Designing a minibinder against a Sphingomonadaceae cytidine deaminase

The binder covers a surface of this cytidine deaminase formed by the N-terminal helix, the neighbouring strands and their loops, where nonpolar side chains lie among charged ones. All structures and effects on binding described here are computed predictions, not laboratory measurements.

Target sequence: MREVAGRVLIDAAREAAAHAHAPYSRFGVGAAVLLGDGRMVTGTNFENASYGLSLCAETVAIATANSQGHLRDIVAIGVVGGRLGKDRTISGSDLVTPCGRCRQIINEAADLGGQDIDIYCGAADGSAFAYYRASELLPHAFGPADLGIR

Starting binder, 70 residues: QNKDDYTVDEIIEIFKKKGADTIDSLAFFFVEIARRYERKNLTDEDRKKLIEVLEEYSDNSDIQEILKDL

A model of the two together, with the target as the first chain:
């Protein structure tokens, strides 16, 4: 069940990764956010020469969903990454999971939406798959409710 | 805003409205089915409705995999 559901999101994320701005790492990541009305919003990693300014694919996708008025409507996220070739395709067997900053950003979106978020992670070549709930990746998280925001 | 979960009737309606065989409609439908299945939140009536809808598209291999679990 999970693997079939996740494959659709991971495939959308893989397609988005072709547009990654990753000249420094040569590692492209795509994310696909599924909204409660069935729309998908994608994002890619967005690297900067000052590495601390780089944005993860999940952050870009969630920020884009917010810009469309849907920060509270996120149901699920697909994530995939790999070596970004000159043909703009990603390759490799590495399973990509959200980084710590993205786990915090995902957790805030889940808290604001009042639902946990399903996270589907895949390798570029399809050789690996993982499923998490946002609450599993960042247990006991600090979030909006801790500051009296709902 | 606060958001209640869609009913099974509502997820079927959204699936069909979005063009039933599109990537977006399949992603939505599969994720919403999987969430309810994993949380043991499908009644016998809801399962029968889902099976009936999914069987209309049974030559899709992903749908066949979902049907095996239902």
């Amino acid at each position: 069940m999970r693997e079939v559901a996740g494959r659709v999101l991971i495939d959308a994320a893989r397609e988005a990764a072709a547009h990654a701005h990753a000249p420094y790492s040569r590692f492209g990541v795509g994310a696909a956010v599924l909204l409660g009305d069935g729309r998908m919003v994608t994002g890619t990693n967005f690297e900067n020469a000052s590495y601390g300014l780089s944005l993860c694919a999940e952050t870009v996708a969630i920020a884009t969903a917010n810009s469309q008025g849907h920060l509270r409507d996120i149901v699920a996220i697909g994530v995939v990454g790999g070596r970004l070739g000159k043909d703009r395709t990603i390759s490799g067997s590495d399973l990509v999971t959200p980084c710590g900053r993205c786990r915090q950003i995902i957790n805030e979106a889940a808290d604001l939406g009042g639902q946990d978020i399903d996270i589907y992670c895949g390798a570029a070549d399809g050789s690996a798959f993982a499923y998490y709930r946002a609450s599993e990746l960042l247990p006991h998280a600090f979030g909006p409710a801790d500051l009296g925001i709902r | 805003q606060n958001k209640d979960d869609y009913t099974v009737d509502e997820i079927i309606e959204i699936f069909k409205k979005k063009g039933a065989d599109t990537i977006d409609s399949l992603a939505f439908f599969f994720v919403e089915i999987a969430r309810r299945y994993e949380r043991k939140n499908l009644t016998d009536e809801d399962r029968k409705k889902l099976i009936e809808v999914l069987e209309e598209y049974s030559d899709n291999s992903d749908i066949q995999e979902i049907l095996k679990d239902l």

The binder meets the target mainly through its second and fourth helices. Changes always refer to binder residues. Each variant is made from and compared with the reference, the best design so far, which is initially the starting binder.

Could K3M/R35M give the binder a tighter hold on the target? Prediction: no, a looser hold. Binder K3 has no steady contact, but R35, in helix 2, forms a hydrogen bond to target Q115 and a salt bridge to D118. The variant cannot be placed reliably. Losing the arginine's charge is a plausible cause, though the changes are not separated.

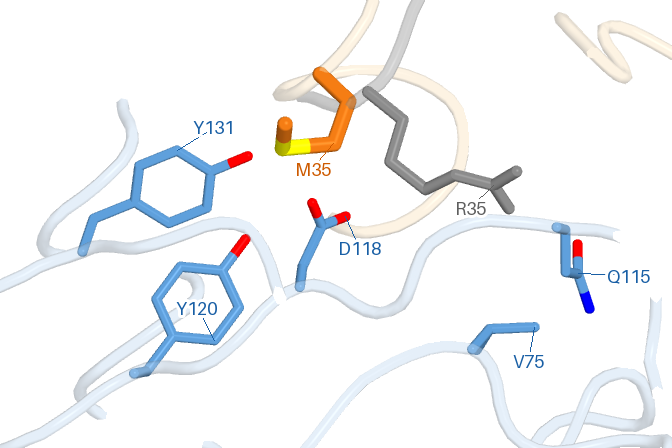
R35M, with the old side chain gray, the new one orange, and target residues including Q115 and D118 blue. Here and below, any dashes link polar atoms that lie close in one sampled model; only those that persist from model to model count as bonds in the text.

Is the interaction likely to be reinforced by E38M? Prediction: no, likely left as is. In helix 2, methionine gives up the salt bridge to target R2 but still rests against that residue and reaches Y131. The added contact may offset the lost charge pair. The reference keeps E38.

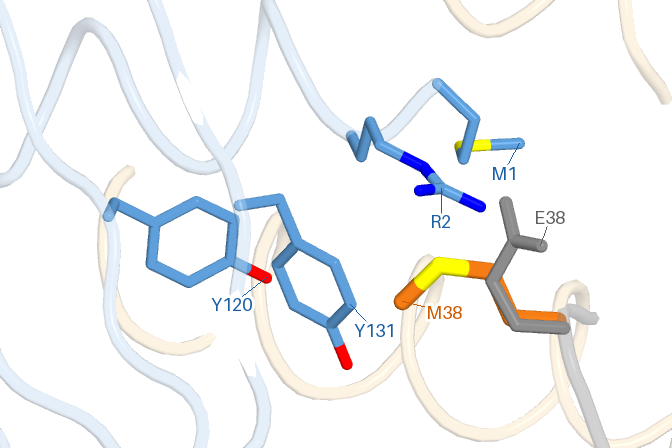
E38M beside target M1, R2, Y120 and Y131.

Does binding go up, go down or stay flat after A34I? Prediction: down. This helix 2 alanine sits against target M1, and with isoleucine no dependable binding arrangement emerges. The space probably cannot take so much bulk.

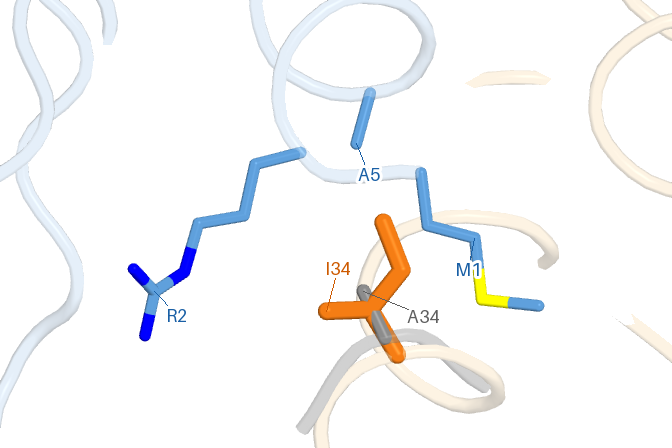
A34I with target M1, R2 and A5.

Could D5L tighten the binder's hold? Prediction: no, the hold stays similar. The loop aspartate only grazes target Q115, whereas leucine lies against it. Elsewhere, binder R35 gains a hydrogen bond to the target's D116 backbone, while binder E65 loses its salt bridge to target R7. These shifts may cancel, and the change is dropped.

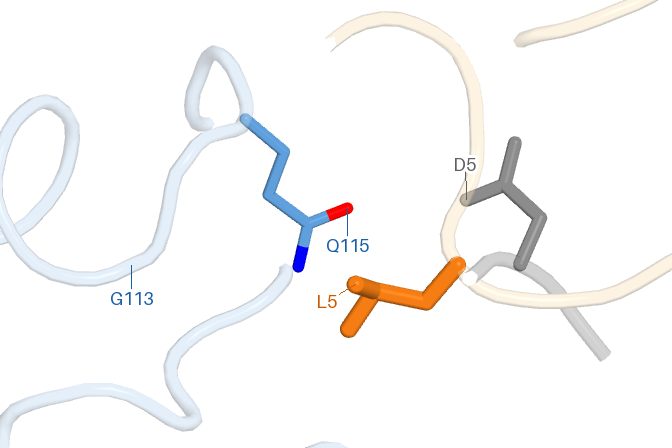
D5L near target G113 and Q115.

Is R35V likely to reinforce the interaction? Prediction: no, likely to undermine it. Short, uncharged valine cannot reproduce arginine's bonds to target Q115 and D118, and the binder's placement becomes uncertain. Made alone, this change shows that R35 matters in the model, probably for its reach and charge.

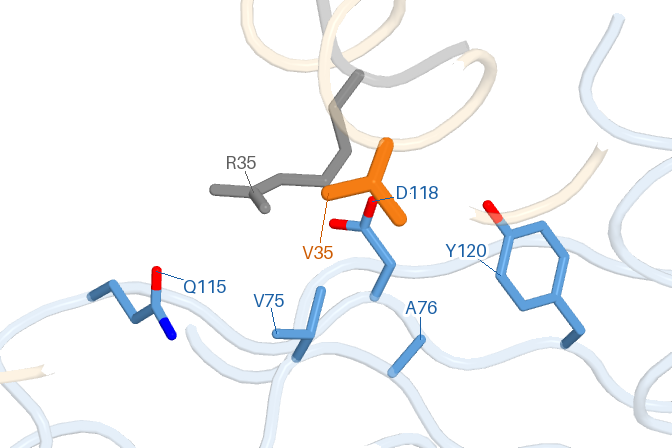
R35V among target V75, A76, Q115 and D118.

Up, down or flat: where does binding go after D62Y? Prediction: up, by a large margin. The helix 4 aspartate touches target V4 and pairs with R7. Tyrosine instead lies against target R7 and V8 and donates or accepts a hydrogen bond at D11, so its ring and hydroxyl seem to suit a spot where nonpolar and charged surfaces meet. Binder I23, D24 and A27 also gain contacts with target V8, M40 and L9, respectively. This variant becomes the reference.

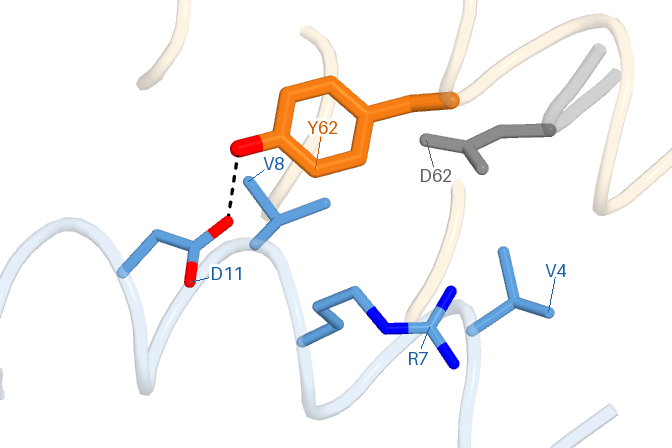
D62Y with target V4, R7, V8 and D11.

Could E38N/Y62L give a tighter hold? Prediction: no, a far looser hold. Asparagine lacks the charge that pairs with target R2, and leucine lacks both the ring that covers target R7 and V8 and the hydroxyl that bonds to D11. No trustworthy complex emerges, and either loss may contribute.

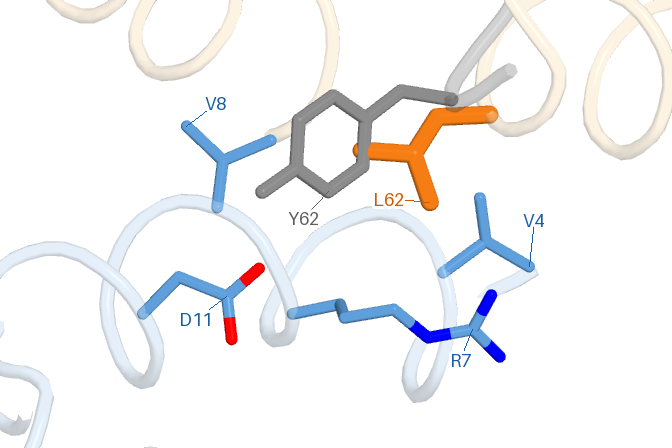
Y62L with target V4, R7, V8 and D11.

Is the interaction likely to be reinforced by I23Y? Prediction: yes, likely reinforced. In helix 2, isoleucine contacts target V8 and M40. Tyrosine keeps both and extends to D11 and A12, while binder L26 also meets target V8. Wider coverage of the target helix probably explains the gain, and Y23 joins the reference.

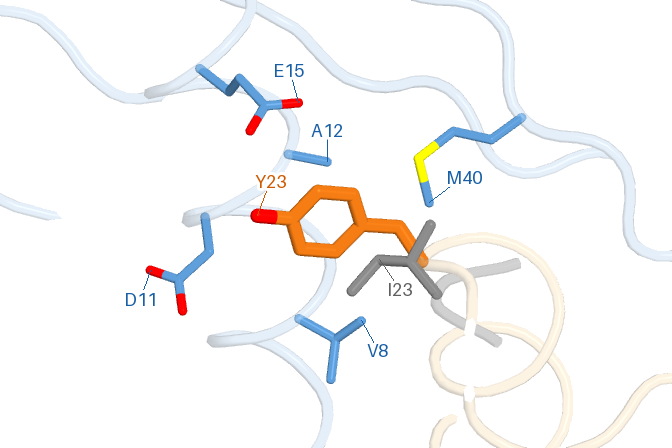
I23Y amid target V8, D11, A12 and M40.

Does binding rise, fall or stay flat after R35M/E38V? Prediction: it falls sharply. In the reference, binder R35 bonds to the target's V75 backbone and pairs with D118, while binder E38 touches target R2. With both made nonpolar, the binder finds no convincing position. This fits the earlier R35 replacements, although E38V may add to the damage.

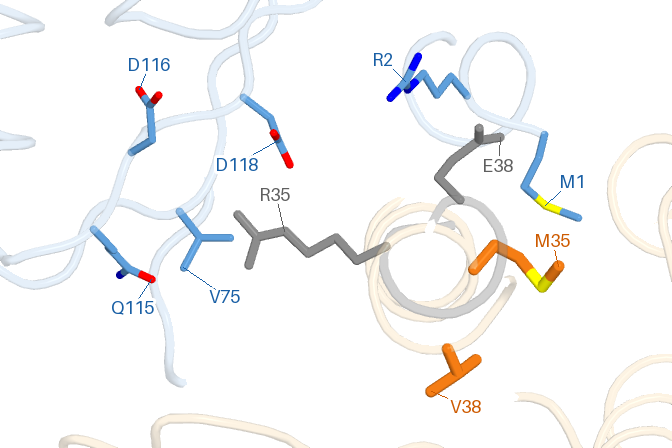
R35M/E38V laid onto the earlier design's pose, near target R2, V75 and D118.

Could Y6K/L26F tighten the hold? Prediction: no, it loosens greatly. Lysine preserves the loop's hydrogen bond to the target's G36 backbone, but phenylalanine in helix 2 loses leucine's contact with target V8. Binder R35 also loses its bond to target V75, and binder Y62 no longer presses against target D11. Despite new contacts from binder K18 and F28, the pair seems to disturb how the helices sit.

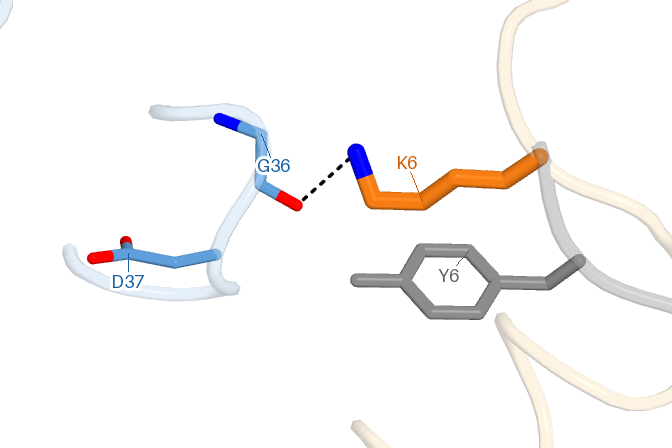
Y6K beside target G36 and D37.

Is Y23K likely to reinforce the interaction? Prediction: no, likely to undermine it. Lysine still touches target V8, D11 and A12 and adds a salt bridge to E15, but it loses M40. An exposed charge pair competes with water, and here it apparently cannot replace a ring lying against methionine.

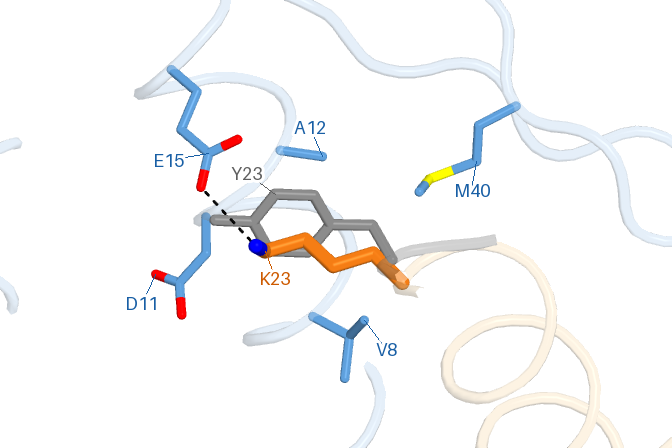
Y23K with target V8, D11, A12, E15 and M40.

Is binding up, down or flat after N2P/A34T? Prediction: up. Binder position 2, in a loop, only brushes target Q115 before and after. Threonine at 34 keeps the contact with target M1 and adds R2. Smaller and more polar than isoleucine, it may fit where that residue does not, though proline could also contribute by stiffening the loop. Both changes enter the reference.

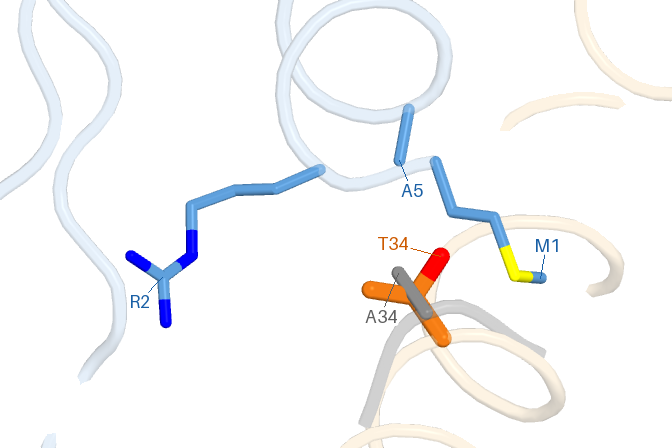
A34T with target M1, R2 and A5.

Could A27F/L70V give the binder a tighter hold? Prediction: no, a much looser one. Binder A27, in helix 2, nestles among target V8, L9 and L34, and the binder's terminal L70 touches target M1. The variant has no reliable placement. A ring probably overfills the alanine's space, but the valine's share is unknown.

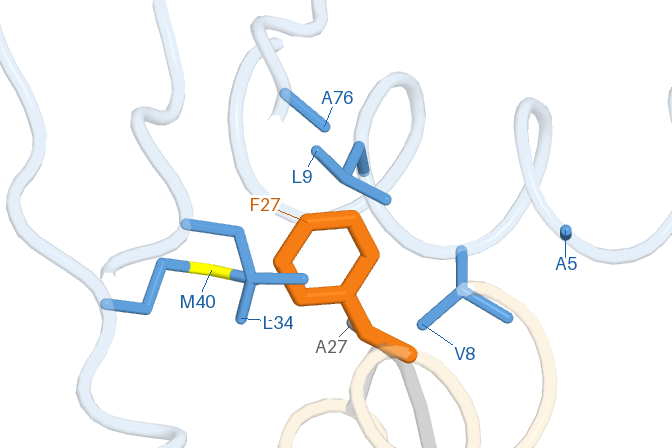
A27F laid onto the earlier design's pose, among target V8, L9 and L34.

Is the interaction likely to be reinforced by F30V? Prediction: no, likely undermined severely. From helix 2, phenylalanine spans target V4, A5 and V8. Valine reaches only V4 and A5, and binder A27 also loses touch with target V8. Binder T34 and Y62 gain contacts, but these apparently cannot replace the ring's nonpolar coverage.

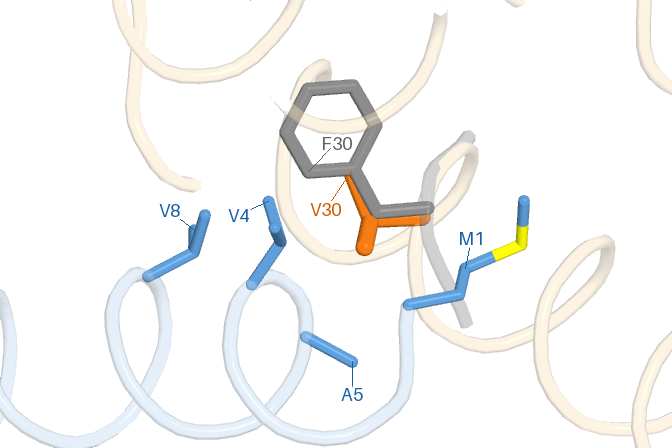
F30V facing target V4, A5 and V8.

Up, down or flat: what does L70F do to binding? Prediction: flat. Both side chains rest on target M1, while binder I33 loses its contact there. The chain end seems to tolerate a ring without profiting from it, so the reference keeps leucine.

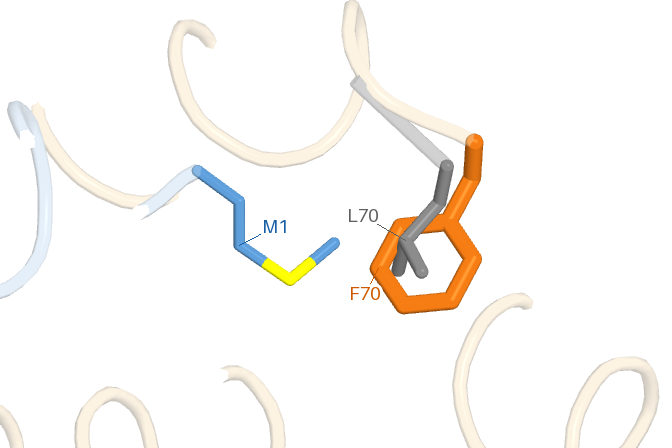
L70F beside target M1.

Could Y6W/L26N tighten the hold? Prediction: no, it becomes far looser. Tryptophan bonds to the backbone of target G36, which binder Y6 only skims in this reference, but asparagine loses leucine's contact with target V8. Binder Y23 also lets go of target A12 and E15, although binder R35 and R39 gain polar contacts. Both variants that replace L26 lose its V8 contact, suggesting that leucine matters, but both also alter Y6.

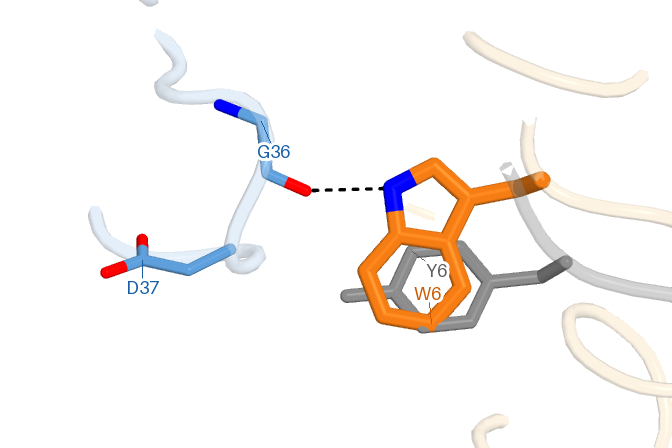
Y6W beside target G36 and D37.

Is D24A/I66F likely to reinforce the interaction? Prediction: yes, likely reinforced. Alanine in helix 2 gives up a hydrogen bond to the target's M40 backbone and makes only faint contact. In helix 4, phenylalanine meets target M1 and V4, as isoleucine does. Binder K3 gains hydrogen bonds to target G113 and Q115, while binder Y23 loses target E15. The contacts do not clearly explain the gain, though a larger nonpolar surface or the removal of a partly buried charge might. Both changes pass into the reference.

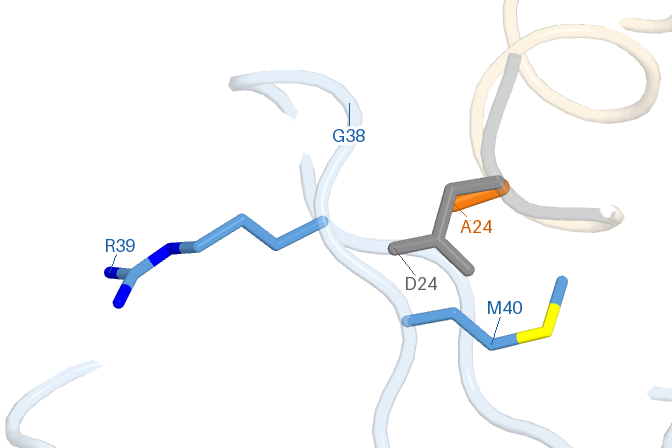
D24A near target G38, R39 and M40.

Does binding go up, go down or stay flat after K3A? Prediction: flat. The loop lysine's hydrogen bonds to target G113 and Q115 vanish, leaving a glancing touch on Q115, while binder Y62 regains contact with target R7. Bonds from a presumably mobile chain end seem to add little. The reference retains K3.

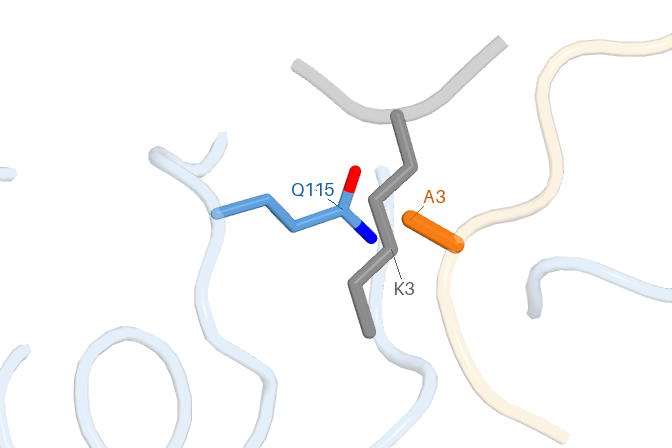
K3A near target Q115, with the old binder laid onto the new pose.

Could D69Q give a tighter hold? Prediction: no, the hold stays similar. In helix 4, either residue touches target M1 and forms a hydrogen bond to its backbone, so the negative charge appears dispensable. The reference is unchanged.

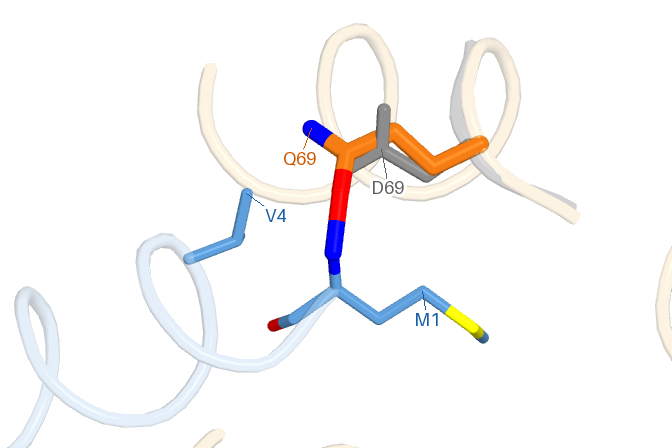
D69Q with target M1 and V4.

The best design overall carries N2P/I23Y/D24A/A34T/D62Y/I66F. It has a confidently modelled interface and is predicted to bind far better than the start.

Final sequence: QPKDDYTVDEIIEIFKKKGADTYASLAFFFVEITRRYERKNLTDEDRKKLIEVLEEYSDNSYIQEFLKDL

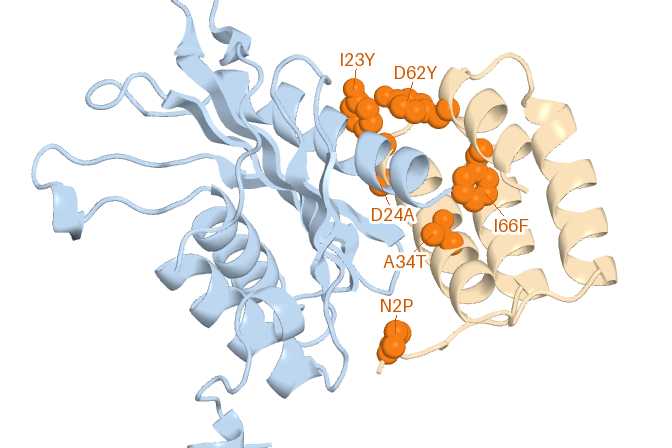
The final complex, with the target pale blue, the binder pale orange and side chains that differ from the start as orange spheres.

The predictions favor a binder that covers the nonpolar face of the target's first helix, especially around V8, with aromatic side chains. That means phenylalanine at binder position 30 and tyrosines at 23 and 62, which also reach target D11. At both tyrosine positions, the ring outperforms a residue that forms a salt bridge. Charge does appear valuable at binder position 35, where arginine pairs with target D118.

Between these anchors, the predictions favor small binder residues, alanine at 27 and threonine or alanine at 34. Leucine at 26, alanine at 24 and phenylalanine at 66 also belong to the favored design, although their support, like that for A27 and T34, comes only from paired changes. The single replacements tried at binder positions 3, 5, 38, 69 and 70 make little predicted difference. The changes to avoid are those that crowd positions 27 or 34, shrink F30, make position 35 nonpolar or give up contact with target V8.